# Designing a minibinder for holo-[acyl-carrier-protein] synthase

The target is holo-[acyl-carrier-protein] synthase: MIPSNMYGIGVDIVKKDRISFLMERYGNRFLEKVFSPDEIDYCMNKKERAECFAGKFAAKEAFIKAKGGVEGLILRKVEILNDVRGRPYFRIYGKEYPPNKIGLSISHEKDYAIAVCVILEGGIR

The starting binder: NDEDRAEGRRLAKIGIAAKKRLKAMEPSPRRDELLEIMTLLLDIAYVLNDDPEESQEFLYAIVN

Structure prediction before any mutation:
């Protein structure tokens, strides 16, 4: 059932090899431009680092699509954090958005990460 | 530095034009592979360019 207050929806898919290449070739120059320190700390503790980063990257791109533009957006300021159960949520320019404001789902399949972002009415200012 | 920024602009010009053309083509495995390569080229341009304003165009092309 689609909520009557939905503002926008975005879907994005990211191949993990895209992330692996950038990590291997550019290292921290890539990571620090795209991800926040908290995102990097989280993913660097995961067994499959490129998969973790690919999921967060897909989420950022899904958010941009849901919002409808880039508008001077800085990617590392659109953070995907994880709660104690590992559930992803947005912190955007320092403000946390729980799932009832901005919905986020990230799925992984062998070579790809896919993210869906739903911005609810009044979810962002 | 100036060299990285210039290379980023060069790569972005190529990637933006190529993605636009490829997206207009009928889907195929080869077209999709080339789209992936062009998107990676834009990622590199984004990494190489430290100017937030110039990087916005690259980000738009990466996402779309």
């Amino acid at each position: 059932m689609i909520p009557s207050n939905m503002y926008g929806i975005g879907v994005d898919i990211v191949k993990k090899d895209r992330i692996s290449f950038l990590m291997e070739r550019y290292g921290n120059r890539f990571l620090e431009k795209v991800f926040s320190p908290d995102e990097i700390d989280y993913c660097m503790n995961k067994k499959e680092r490129a998969e973790c980063f690919a999921g967060k990257f897909a989420a950022k791109e899904a958010f941009i699509k849901a919002k409808g533009g880039v508008e001077g957006l800085i990617l590392r300021k659109v953070e995907i954090l994880n709660d104690v159960r590992g559930r992803p949520y947005f912190r955007i320019y320092g403000k946390e958005y729980p799932p009832n404001k901005i919905g986020l789902s990230i799925s992984h399949e062998k070579d790809y990460a896919i993210a869906v972002c739903v911005i609810l009415e009044g979810g962002i200012r | 530095n100036d060299e990285d920024r210039a290379e980023g602009r060069r790569l972005a010009k190529i990637g933006i034009a190529a993605k636009k053309r490829l997206k207009a083509m009928e889907p195929s495995p080869r077209r999709d592979e080339l789209l992936e390569i062009m998107t990676l080229l834009l990622d590199i341009a984004y990494v190489l360019n430290d100017d937030p304003e110039e990087s916005q165009e690259f980000l738009y092309a990466i996402v779309n």

All structures and outcomes here are computed predictions, and none has been confirmed by experiment.

## The second helix and the adjoining loop

What does methionine in place of the binder's Asp43 do?

The modelled interface improves. Aspartate forms a salt bridge with the target's Arg18 and touches Leu22; methionine lies against both and also reaches Phe30 and Phe57. Covering this hydrophobic patch appears to be worth more than the charge pair. This design becomes the reference, the running best on which new swaps are made and judged.

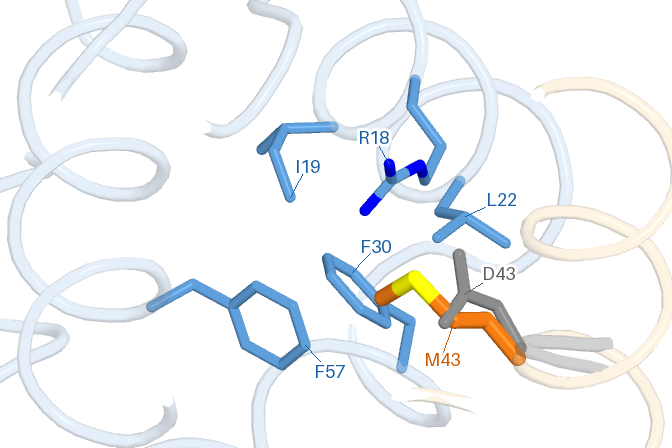
Methionine (orange) in place of binder Asp43 (gray), with target Arg18, Ile19, Leu22, Phe30 and Phe57 in blue. Dashes in these pictures mark polar contacts in a single prediction; some don't hold up in repeat predictions, and the text doesn't count them.

What follows from phenylalanine in place of the binder's Tyr46, serine in place of Asn49 and lysine in place of Glu57?

The predicted effect is positive, and all three swaps enter the reference. Phe46 keeps the ring's contacts with target Lys33 and Leu75 and adds a backbone hydrogen bond to Lys33. Binder Ser49 preserves the loop's backbone bond to that lysine, while position 57 has no lasting contact either way. A less polar ring may fit better, but no swap is tested alone.

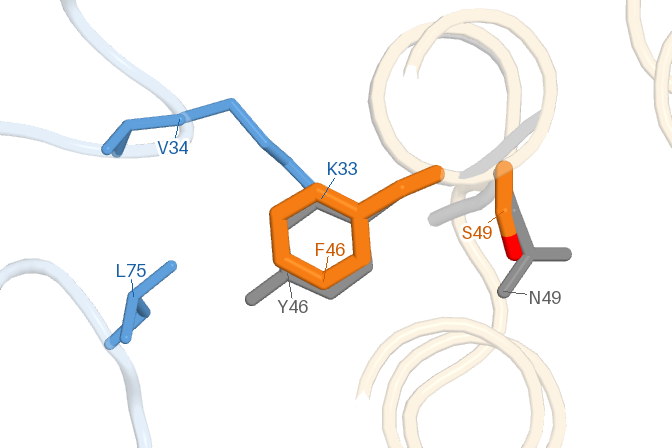
Phenylalanine in place of binder Tyr46 and serine in place of Asn49, with target Lys33, Val34 and Leu75.

How does the binder fare with tyrosine in place of Leu40, leucine in place of Val47 and asparagine in place of Val63?

The modelled interface deteriorates sharply, so the reference stands. Position 40 loses target Phe21, and position 47 trades target Arg29 for Lys33. Asn63 hydrogen-bonds to target Glu61 but gives up valine's packing against Glu61, Ile64 and Lys65. Lost nonpolar contact is a plausible cause.

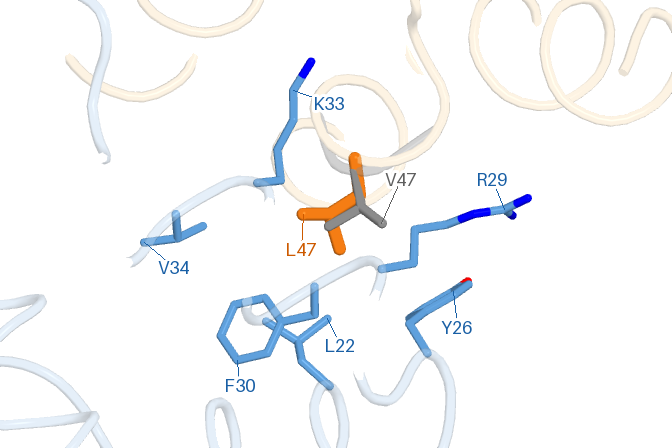
Leucine in place of binder Val47, with target Tyr26, Arg29, Phe30 and Lys33.

## Around the target's Lys33 and Arg29

What about glycine in place of the binder's Asp32, and aspartate in place of both Glu54 and Ser55?

This round improves the modelled interface and gives a new reference. Asp55 replaces serine's hydrogen bond to target Lys33 with a salt bridge. Binder Val47 gains a backbone bond to target Arg29, and binder Gln56 gains contacts with target Gly72 and Leu73. Positions 32 and 54 make no steady contact, so the charge pair is the likeliest explanation, though it is not isolated.

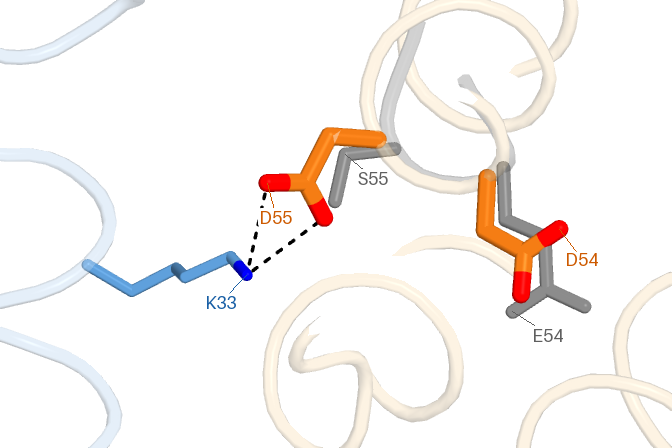
Aspartate in place of binder Ser55 and Glu54, with target Lys33.

What comes of glutamate in place of the binder's Asp4, valine in place of Ile44 and proline in place of Leu48?

The predicted effect is strongly negative, and the swaps are dropped. In the reference, Asp4 and the Leu48 backbone hold target Arg29, while Ile44 meets target Tyr26. The variant cannot be placed reliably, so its contacts are unknown. Proline may disturb the end of the helix.

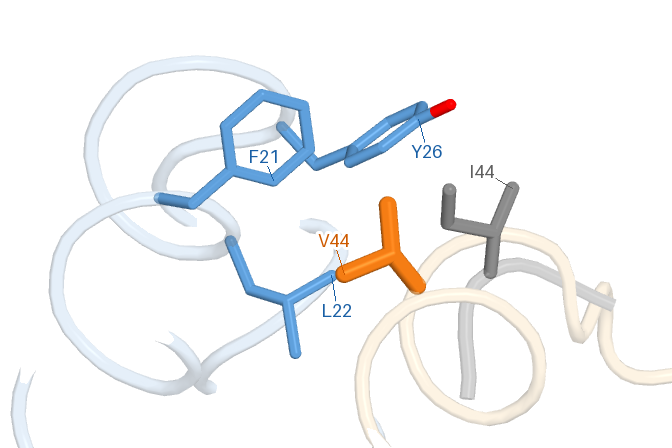
Valine in place of binder Ile44, overlaid on the reference pose, with target Phe21, Leu22 and Tyr26.

## The third helix and the target's loop

How does the binder respond to tyrosine in place of Gln56, tryptophan in place of Leu59 and histidine in place of Ile62?

Its modelled interface deteriorates badly, leaving the reference unchanged. Trp59 adds contact with target Phe57, and His62 bonds to target Glu61. Tyr56, however, rests on target Val70 and Glu71, abandoning glutamine's hydrogen bonds to the backbone of Gly72 and Leu73. The added contacts may not repay that loss, or the rings may crowd the site.

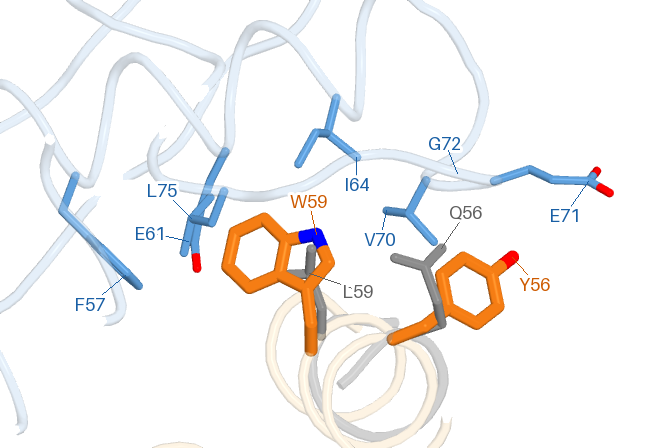
Tryptophan in place of binder Leu59 and tyrosine in place of Gln56, with target Phe57, Ile64, Val70, Glu71 and Leu75.

What happens with serine in place of the binder's Glu36, valine in place of Phe46 and serine in place of Leu59?

A large negative effect is predicted, and nothing is kept. Ser36 offers target Arg18 a hydrogen bond instead of a salt bridge. Val46 loses target Val34 and Leu75, and Ser59 loses target Ile64 and Val70. Binder Gln56 also releases the loop's backbone. These smaller side chains probably leave the hydrophobic surface poorly covered.

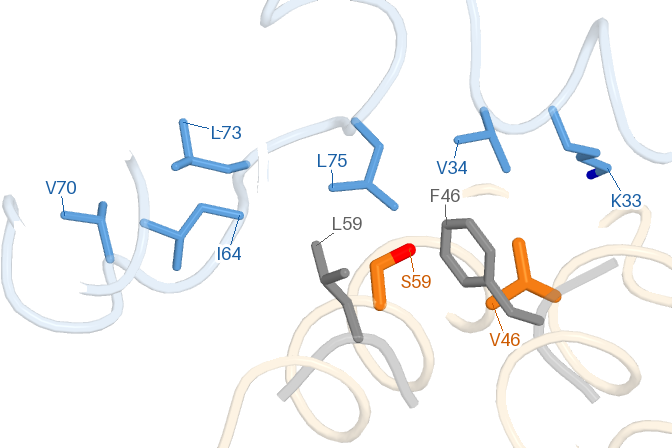
Serine in place of binder Leu59 and valine in place of Phe46, with target Lys33, Val34, Ile64, Val70 and Leu75.

What does asparagine in place of the binder's Gln56 do?

The modelled interface holds about level, and the reference keeps glutamine. Asparagine still bonds to the backbone of target Gly72 and Leu73, adding a bond to Val70 while losing the packing against Gly72. Either amide seems to suit this loop.

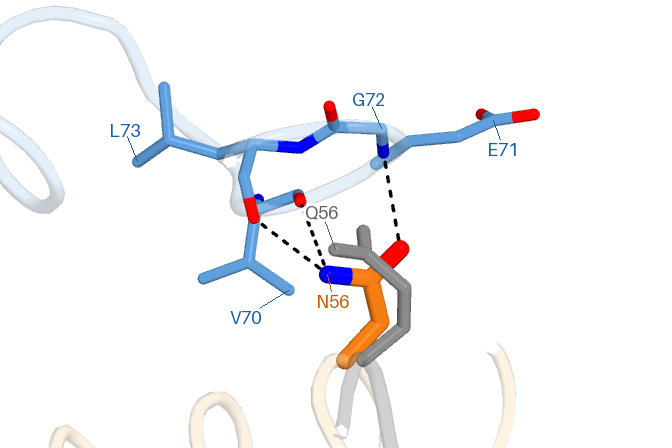
Asparagine in place of binder Gln56, with target Val70, Glu71, Gly72 and Leu73.

## Around the target's Lys15 and Arg18

What results from lysine in place of the binder's Glu36, leucine in place of Thr39 and glycine in place of Tyr60?

The predicted effect is negative, so the reference stays. Lys36 forfeits the salt bridge to target Arg18 and brings positive charge near Lys15, where repulsion is likely. Leu39 only grazes target Arg18, and Gly60 retains little of tyrosine's contact with target Val70. Each could contribute.

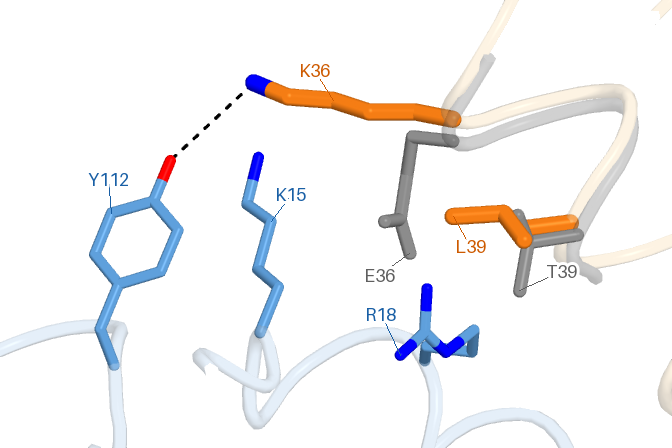
Lysine in place of binder Glu36 and leucine in place of Thr39, with target Lys15, Arg18 and Tyr112.

And tryptophan in place of the binder's Asp4, tyrosine in place of Thr39 and glutamate in place of Leu48?

Here the modelled interface deteriorates greatly, and the variant is set aside. Trp4 loses the salt bridge to target Arg29. Tyr39 still touches target Arg18, but binder Met43 no longer does, perhaps because the ring displaces the arginine. New contacts between Glu48 and target Tyr26 evidently do not compensate.

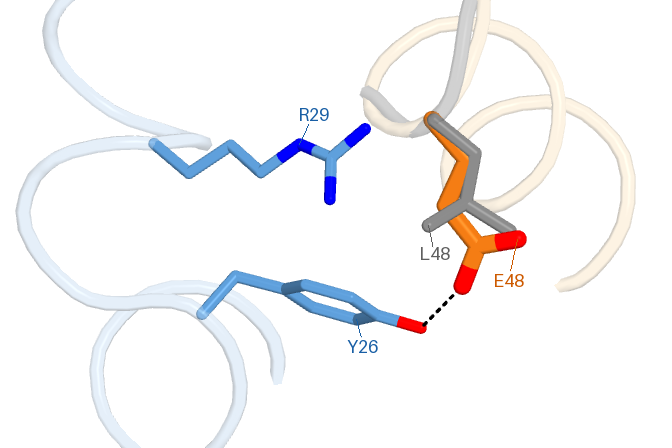
Glutamate in place of binder Leu48, with target Tyr26 and Arg29.

How does a binder with isoleucine in place of Glu36, tyrosine in place of Leu40 and phenylalanine in place of Ile62 compare?

The prediction is strongly negative, and the reference remains. Phe62 settles against target Phe57, but Ile36 cannot form a salt bridge with target Arg18. Binder Tyr40 and Met43 both lose target Leu22, suggesting a poorer fit along the second helix.

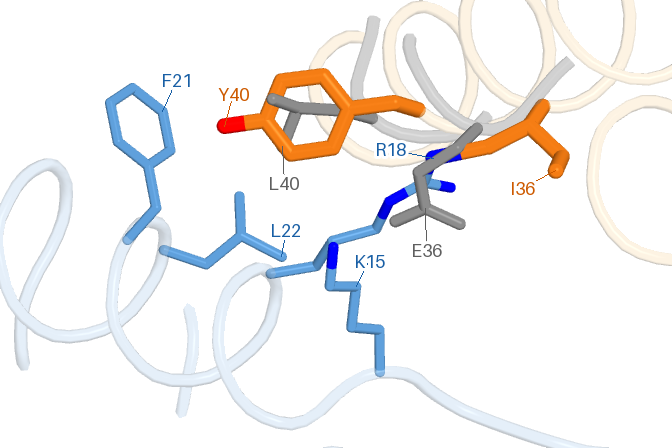
Tyrosine in place of binder Leu40 and isoleucine in place of Glu36, with target Lys15, Arg18, Phe21 and Leu22.

What of glutamate in place of the binder's Asp4, valine in place of Glu36 and histidine in place of Leu40?

The modelled interface deteriorates steeply, and these swaps are discarded. Glu4 and His40 keep their predecessors' partners, but Val36 has no steady contact, and binder Thr39 and Met43 lose target Arg18. One reading is that Glu36 holds this arginine where its neighbours can pack against it.

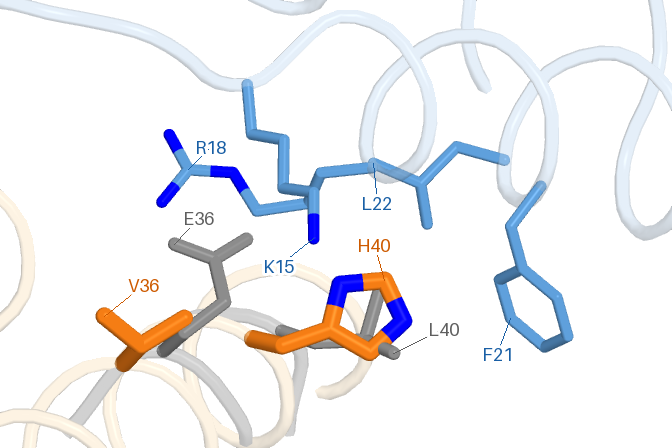
Histidine in place of binder Leu40 and valine in place of Glu36, with target Lys15, Arg18, Phe21 and Leu22.

## Along the second helix and into the loop

What is the effect of threonine in place of the binder's Arg31, valine in place of Met38 and isoleucine in place of Leu41?

The prediction is essentially neutral, and the reference is retained. None of these positions steadily touches the target before or after, which probably explains the tolerance.

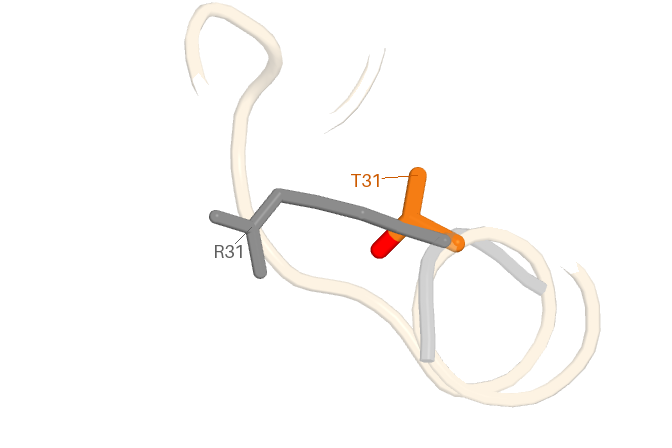
Threonine in place of binder Arg31, with no target residue near enough to show.

What do tryptophan in place of the binder's Glu36, asparagine in place of Leu48 and phenylalanine in place of Gln56 bring?

Their predicted effect is heavily negative, and none is carried forward. No dependable pose emerges, so new contacts cannot explain the result. Chemically, the rings lack the charge that Glu36 offers target Arg18 and the amide that Gln56 offers the target's loop.

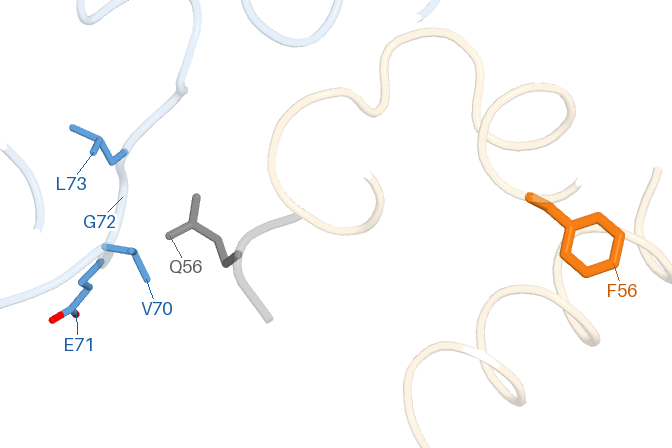
Phenylalanine in place of binder Gln56, overlaid on the reference pose, with target Val70, Glu71, Gly72 and Leu73.

How does tryptophan in place of the binder's Ser49 fare?

The modelled interface deteriorates severely, so serine stays. The backbone bond to target Lys33 survives, but binder Val47 loses its bond to target Arg29, and binder Gln56 loses contacts with target Gly72 and Leu73. Such distant changes suggest that the bulky ring shifts how the binder sits.

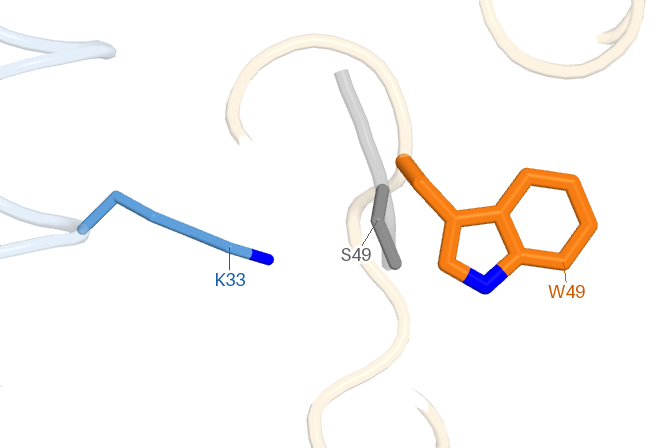
Tryptophan in place of binder Ser49, with target Lys33.

What happens with alanine in place of the binder's Ile44?

Little changes in the modelled interface, and the reference keeps isoleucine. Alanine still touches target Tyr26, so a small side chain seems sufficient.

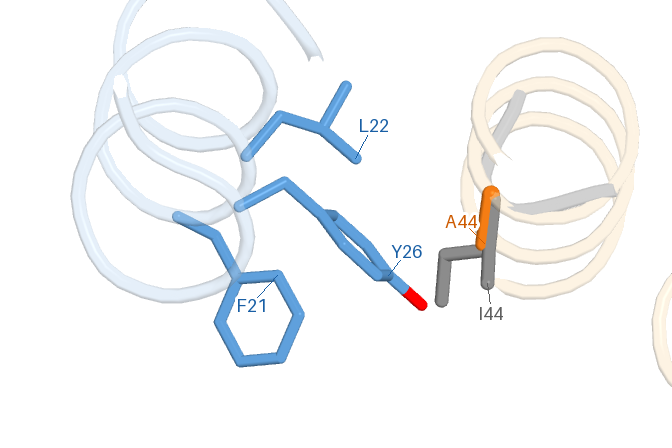
Alanine in place of binder Ile44, with target Phe21, Leu22 and Tyr26.

## The whole interface

The best design is the reference from the fourth round: NDEDRAEGRRLAKIGIAAKKRLKAMEPSPRRGELLEIMTLLLMIAFVLSDDPEDDQKFLYAIVN

It carries Gly32, Met43, Phe46, Ser49, Asp54, Asp55 and Lys57. Its interface is confidently modelled and greatly improved over the start.

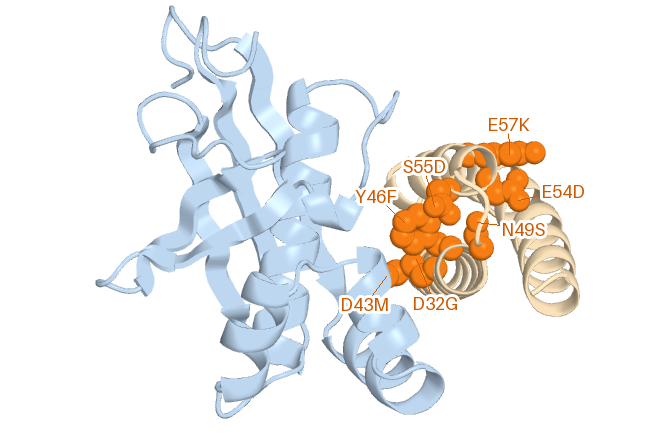
The final complex, with the target pale blue, the binder pale orange and side chains that differ from the start as orange spheres.

The predictions favor a hydrophobic centre. Binder Leu40, Met43 and Val47 cover the target's patch around Leu22, Phe30 and Phe57, while binder Phe46, Leu59 and Val63 cover target Val34, Ile64, Val70 and Leu75. Methionine at 43 is the only gain shown by a single swap.

Around that centre, they favor acids facing the target's basic residues: binder Asp4 with target Arg29, Glu36 with Arg18, and Asp55 with Lys33. An amide at binder position 56 suits the target's loop backbone, a small polar residue suits 49, and 44 tolerates alanine.

They argue most directly against tryptophan at binder position 49. Less certainly, since the swaps come in groups, they disfavor removing the acid at 36, placing rings at 40, 56 or 62, putting proline at 48, and making 59 much larger or smaller.